Biochemist: The target is a pyrroline-5-carboxylate reductase catalytic N-terminal domain-containing protein, with this sequence: MRIGILGTGAMTEALGRRLARAGHDVVVGSRDPERARGLARAIGALDGTDHRGAAASDAVIVAVQDAVALELVRSLAAELEGRGLIDIGNPIDPPHFESRYGAGPSLAERMAEAAPGARVVKAFNTVYAELLADDADERVQVLLASDDDPAKELVAGLVTEIGCEPFDVGPLRTSRHLERLAGFEVDLVERGYARATAVRIVDRRG

The starting minibinder is: NPARHMTMTLGRVRAIQTGDRVRAYPLDDDDELEPIVIEFLLEGFADLPDAQRRDAIRRILREARPLMLGQ

In silico complex, binder last:
């Protein structure tokens, strides 16, 4: 399918490369289309464009800085109508990496409000880009939260195709816990307890 | 082979470290390990001194309780 990835950071490179190798038509979006085109060539993506051009896709991954992600999604609400919208973001700031929103609605929930026609799925927000690199040894588990079951299944399929393990953690409201968990991971890394982290739900029964 | 091992309990949650992994287990009514756990991979963790590993595991135990008791 056609998959837009908004942003040119490490997660765009990691996800974009894997999705392109899985046979998807990846389009990278940026405020600087030439930067997006350069990255697209490097990762085997279809093209690089501005954000609006990349959002004209079957599914859209929001991989811009979290401070601007919500307003970008709001500005693209028309393009996102009926489309999968994958929020990988974390509204966390130093020095404590607590949610910018406190106990209130998550970034993912706020995206659903800003683009009400979008089919929002929280995914990849607890995953470090280094663990998605070509030479990574770990099969990463990706925790999925959404109120849209068909969109959640679509994203679970993408997760499987890129060599990761999907795990459904329930409704979109659960993204509040996922964003908190990501902040805790960053806090552990910043304190020097790990170079990178991953989280997995394990069922010991087999 | 520097596989490090450490066990710590806080409230109704037990953490077991093996190498770079820490598993947080809820305890059932008989103080037995529940079958569904949260596992943290912490690259480089096994090489840290005991005091740092204990501090991180204590933090994991505090964080894991809300995650396990969440709906």
């Amino acid at each position: 399918m056609r998959i837009g990835i908004l942003g040119t950071g490490a997660m765009t490179e990691a996800l974009g490369r894997r999705l392109a190798r899985a046979g998807h038509d990846v389009v990278v979006g940026s405020r600087d289309p030439e930067r997006a085109r350069g990255l697209a060539r490097a990762i085997g993506a279809l093209d690089g464009t501005d954000h609006r051009g990349a959002a004209a896709s079957d599914a859209v991954i929001v991989a811009v800085q979290d401070a601007v992600a919500l307003e970008l999604v709001r500005s693209l609400a028309a393009e996102l109508e009926g489309r999968g919208l994958i929020d990988i973001g974390n509204p966390i700031d130093p020095p404590h990496f607590e949610s910018r929103y406190g106990a209130g609605p998550s970034l993912a929930e706020r995206m659903a409000e800003a683009a009400p026609g979008a089919r929002v799925v929280k995914a990849f927000n607890t995953v470090y880009a280094e663990l998605l690199a070509d030479d990574a040894d770990e099969r990463v588990q990706v925790l999925l939260a959404s109120d849209d079951d068909p969109a959640k299944e679509l994203v679970a399929g993408l997760v499987t195709e890129i060599g990761c393990e999907p795990f459904d953690v329930g409704p979109l409201r659960t993204s509040r816990h996922l964003e908190r968990l990501a902040g805790f991971e960053v806090d552990l890394v910043e304190r020097g307890y790990a170079r990178a982290t991953a989280v997995r739900i394990v069922d010991r029964r087999g | 082979n520097p596989a490090r091992h450490m066990t710590m309990t806080l409230g109704r949650v037990r953490a077991i470290q093996t190498g770079d992994r820490v598993r947080a287990y809820p305890l059932d009514d008989d103080d037995e390990l529940e079958p569904i756990v949260i596992e943290f991979l912490l690259e480089g963790f096994a090489d840290l001194p005991d005091a740092q590993r204990r501090d991180a595991i204590r933090r994991i135990l505090r964080e894991a309780r809300p995650l396990m008791l969440g709906q």

How does it sit on the target?

Structural biologist: Every structure and effect here comes from computational prediction, not measurement. The binder's fourth strand, I36 to E43, and the loop before it pair with the target's backbone from R195 to R204. From that strand, F40 reaches target L181, F184 and V199. The binder's helix lies across target H177, R180, F184, R191 and Y193, while binder R21 and E63 form salt bridges with target E138 and R180, respectively.

Biochemist: Take each trial against the best design so far, the parent sequence. What effect does G44T have on affinity?

Structural biologist: Predicted affinity decreases sharply. Binder G44, in the loop just after the pairing strand, only grazes target R195, yet with threonine the binder cannot be placed reliably. Glycine allows backbone angles that a branched residue resists, so the loop may need that freedom.

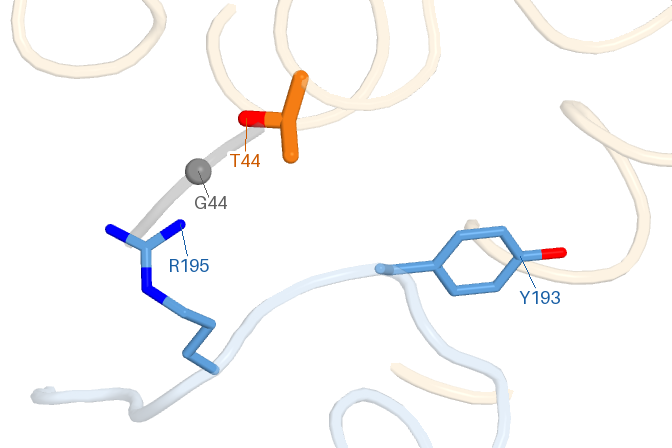
G44T overlaid on the parent pose near target Y193 and R195, with the old residue gray, the new one orange and target residues blue. The close-ups each come from a single predicted structure, whose polar contacts are dashed; the text goes by what most predictions agree on, which may be fewer bonds.

Biochemist: Is the F45V variant expected to keep, gain or lose binding?

Structural biologist: It is likely to lose binding. Both side chains at this loop position make only glancing contact with target Y193, and binder E43 and R59 even gain packing against target A196 and Y193. The contacts don't explain the loss.

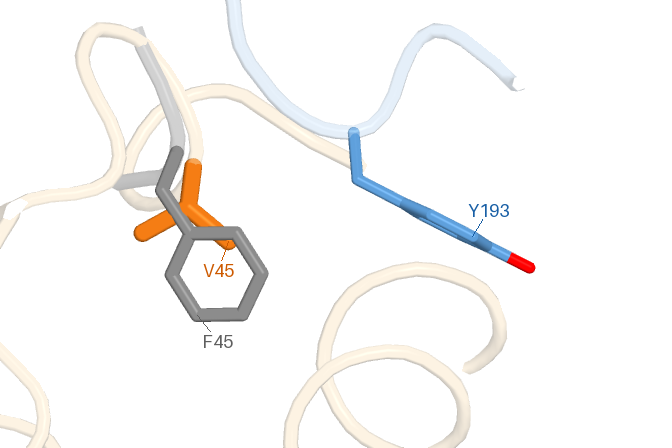
F45V beside target Y193.

Biochemist: Does P35D do anything to binding at all?

Structural biologist: Yes, it is predicted to weaken it greatly. Binder P35, in the loop entering the strand, shares a backbone hydrogen bond with target R204 and rests against R205. Aspartate might seem suited to those arginines, but the variant has no dependable bound arrangement. Proline's rigidity may hold the backbone ready for pairing.

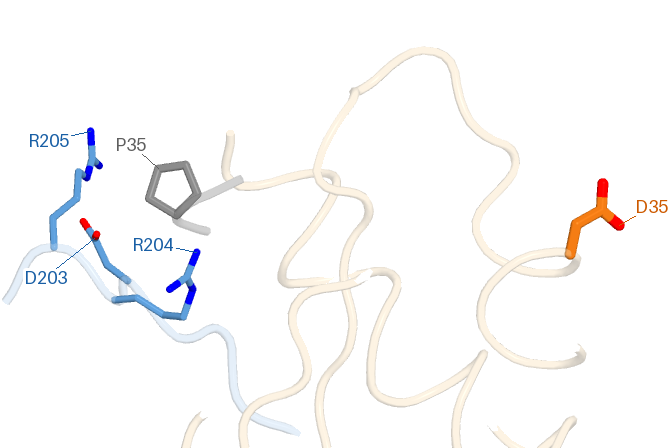
P35D overlaid on the parent pose, with target D203, R204 and R205.

Biochemist: Is F40E an upgrade?

Structural biologist: No, a large predicted downgrade. The binder's F40 ring extends from the strand into the hydrophobic patch of target L181, F184 and V199. With glutamate, no convincing complex emerges, probably because it removes aromatic packing and puts a charge where burial is costly.

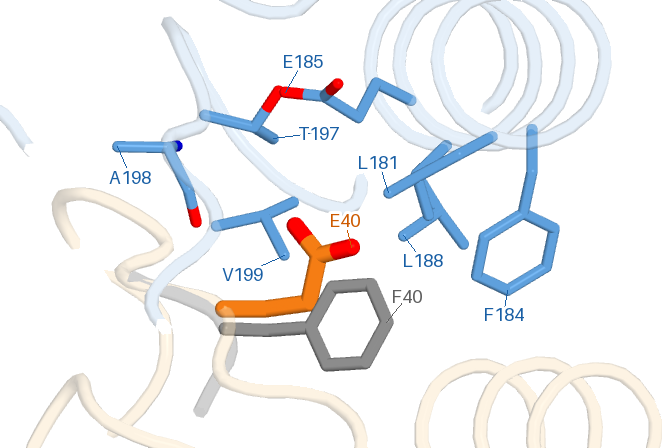
F40E overlaid on the parent pose, among target residues including L181, F184 and V199.

Biochemist: Is binding lower or higher after L67M?

Structural biologist: Neither; it is computed to be essentially the same. On the binder's helix, leucine touches target H177, whereas methionine touches target L181. One modest contact seems to replace another, and the parent sequence keeps leucine.

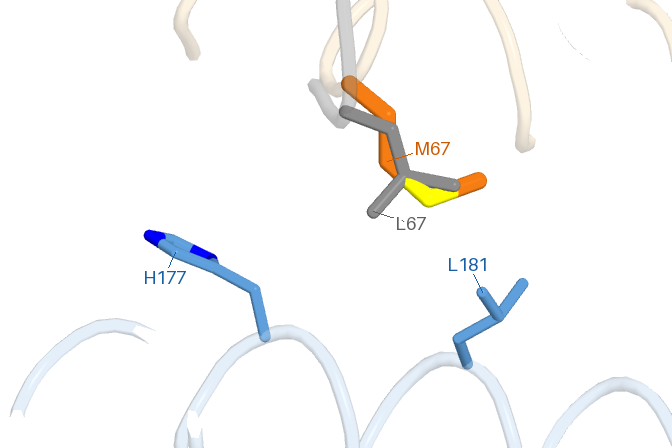
L67M with target H177 and L181.

Biochemist: What is the expected outcome of E43V relative to the parent sequence?

Structural biologist: Binding is likely improved. At the end of the binder's pairing strand, valine keeps glutamate's backbone hydrogen bonds to target R195 and A196 and adds packing against A196. Binder R23 also gains contact with target V202. Valine favors strand geometry and suits a small nonpolar neighbor, either of which could help. E43V joins the parent sequence.

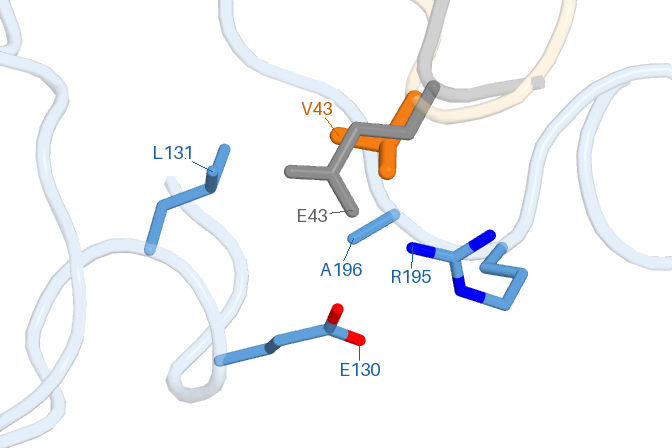
E43V with target E130, L131, R195 and A196.

Biochemist: How does Q52E affect affinity on that background?

Structural biologist: There is no discernible effect on predicted affinity. In the current parent sequence, Q52 on the helix only brushes target Y193. Glutamate packs against that ring, but binder F45 loses its contact with it, so the changes may cancel. Glutamine stays.

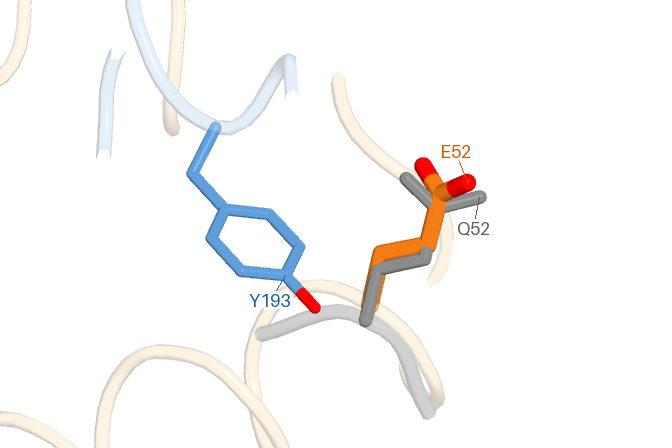
Q52E beside target Y193.

Biochemist: Should V37G keep, gain or lose binding?

Structural biologist: It is likely to gain binding. Binder V37, in the pairing strand, lies against target V202 and R204. Glycine gives up that packing but preserves the backbone hydrogen bond to V202, and binder Y25, on the third strand, now reaches V202. Glycine is usually unfavorable in a strand, but here it may make room for the aromatic ring. The parent sequence now carries V37G+E43V.

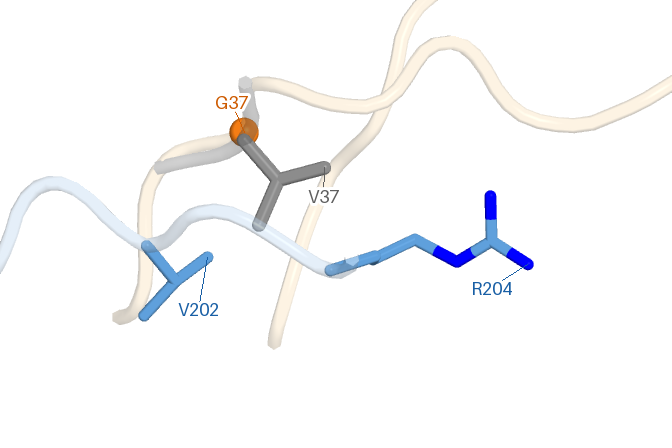
V37G with target V202 and R204.

Biochemist: Does D30N change binding at all?

Structural biologist: Not really, it's predicted to be neutral. Neither residue in this binder loop makes a lasting contact with the target, so the charge probably matters little. A salt bridge appears between binder E39 and target R200 without evident benefit, and the mutation is not retained.

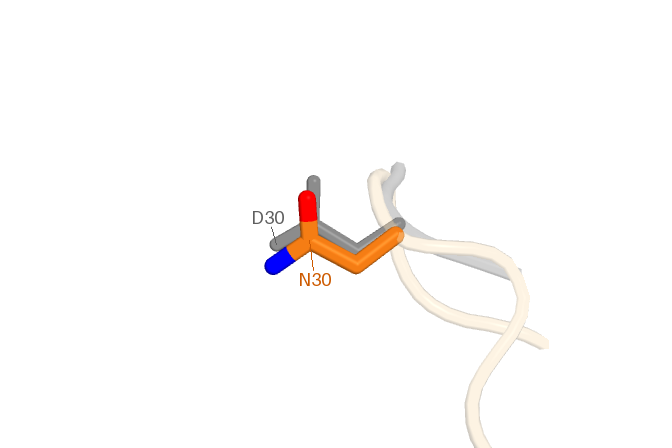
D30N, with no target residue close enough to be drawn.

Biochemist: Is G37T an upgrade?

Structural biologist: No, a predicted downgrade. Threonine keeps the strand's backbone bond to target V202 and adds its own packing there. However, binder Y25 loses contact with V202, and binder L33 loses its hydrogen bond to target R204. Threonine and valine both branch close to the backbone and both fare worse than glycine, which suggests that they obstruct Y25. Glycine stays.

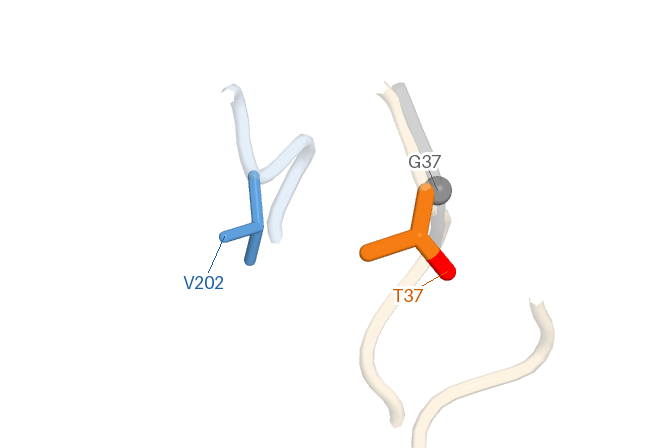
G37T beside target V202.

Biochemist: After L41I, is binding lower or higher?

Structural biologist: Neither; modelled binding is about the same. This strand residue keeps its backbone bond to target A198 and its contact with E138, while trading packing against target L131 for A198. Among other shifts, binder V43 picks up L131, which may compensate. The parent sequence is unchanged.

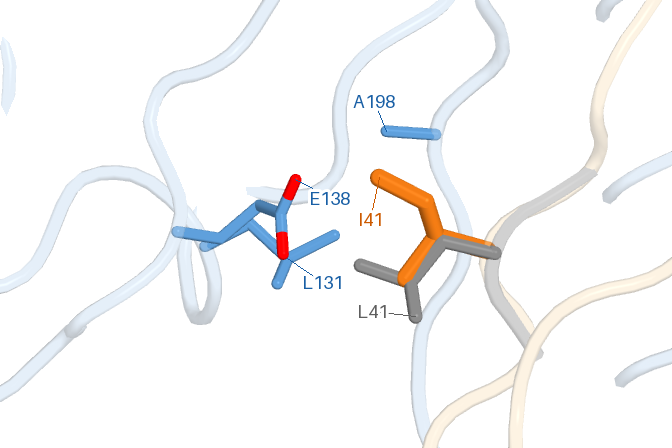
L41I with target L131, E138 and A198.

Biochemist: How is L33P expected to compare with the parent sequence?

Structural biologist: It is likely comparable. In this binder loop, both residues lie against target R204 and hydrogen-bond to it through their backbone. Proline lacks an amide hydrogen but still offers a carbonyl, which presumably preserves that bond. The binder's helix gains some packing, including L67 against target R180 and F184, with no clear advantage, so L33 remains.

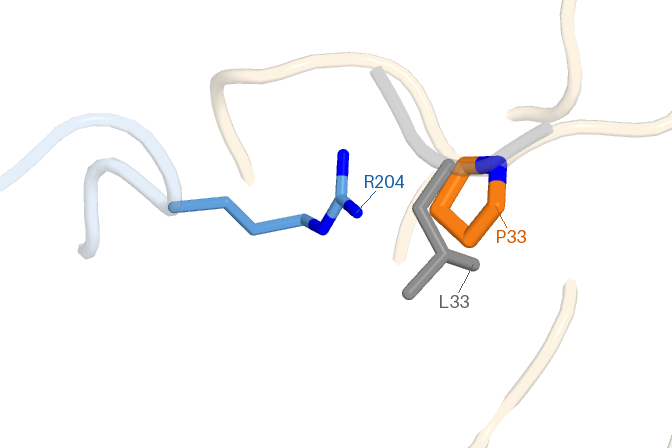
L33P beside target R204.

Biochemist: What does L41Y do to affinity?

Structural biologist: Nothing discernible in the prediction. Like leucine, tyrosine contacts target L131 and E138 and maintains the strand's backbone bond to A198. With leucine, isoleucine and tyrosine performing alike, the site appears to accept bulky, largely nonpolar side chains of different shapes. Leucine is kept.

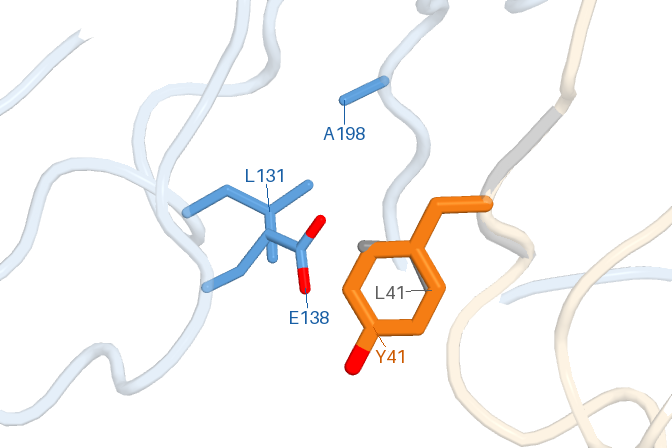
L41Y with target L131, E138 and A198.

Biochemist: Would R59V be expected to keep, gain or lose binding?

Structural biologist: It is likely to keep it. R59 on the binder's helix leans on target F184 and R191, bringing two positive charges close. Valine removes that pairing and still touches F184, but loses R191. Binder D55 also stops packing against target Y193, and binder E63 loses its salt bridge to target R180. Relief of repulsion may offset those losses. The mutation is not carried forward.

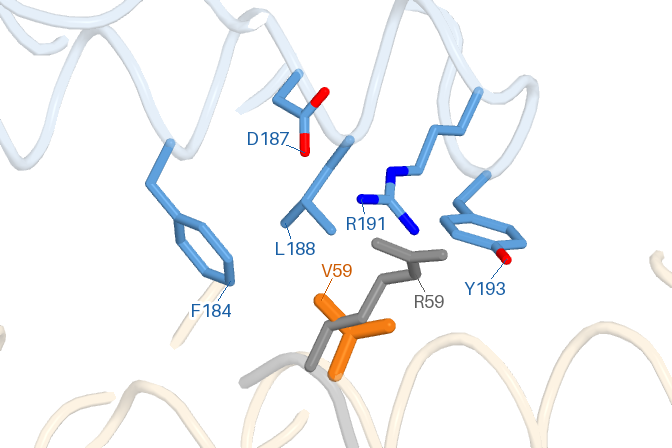
R59V with target F184, D187, L188, R191 and Y193.

Biochemist: Does Y25F do anything to binding?

Structural biologist: Not really, it's computed to be neutral. From the binder's third strand, either ring covers target V202 and R204, suggesting that the hydroxyl contributes little. The parent sequence keeps tyrosine.

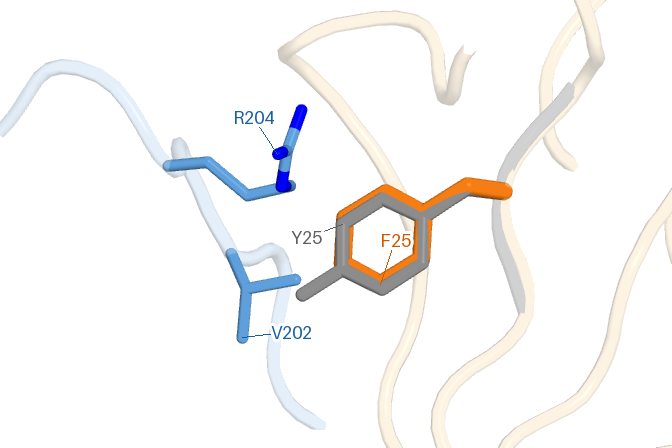
Y25F with target V202 and R204.

Biochemist: Is R59Y an upgrade?

Structural biologist: No, more of a sidegrade in predicted binding. Tyrosine retains the helix's contacts with target F184 and R191, removes the like-charge pairing, reaches target L188 and hydrogen-bonds to D187. But binder D55 loses both its hydrogen bond and its packing with target Y193, and the bridge from binder E63 to target R180 disappears again. Local gains seem to be paid for by neighbors, and arginine stays.

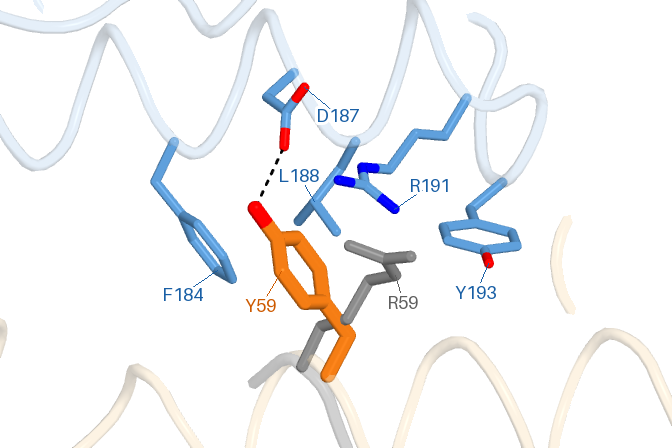
R59Y with target F184, D187, L188, R191 and Y193.

Biochemist: Which design is best overall?

Structural biologist: The V37G+E43V variant, which has a confidently modelled interface and is predicted to bind far better than the start. Its sequence is: NPARHMTMTLGRVRAIQTGDRVRAYPLDDDDELEPIGIEFLLVGFADLPDAQRRDAIRRILREARPLMLGQ

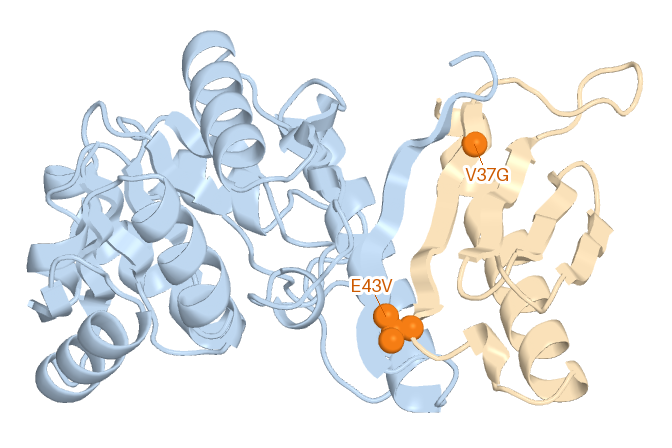
The whole final complex, with the target pale blue, the binder pale orange and V37G+E43V marked by orange spheres.

Biochemist: What does this target want from a binder?

Structural biologist: The predictions favor a strand that pairs with the target's backbone from R195 to R204, with proline leading in at binder position 35 and glycine and phenylalanine following at 44 and 45. Along the strand, they favor phenylalanine at 40 for target L181, F184 and V199, valine at 43 for target A196, and glycine at 37, apparently so that an aromatic ring at binder position 25 can cover target V202. Binder position 41 accepts several bulky side chains. The binder's helix covers target F184 and Y193 and tolerates the mutations tried at 52, 59 and 67 without benefiting from them.

In the binder, the predictions argue most strongly against glutamate at 40, aspartate at 35 and threonine at 44, and also against valine at 45 and valine or threonine at 37. They favor judging each side chain together with its neighbors, since an added contact can cost one nearby.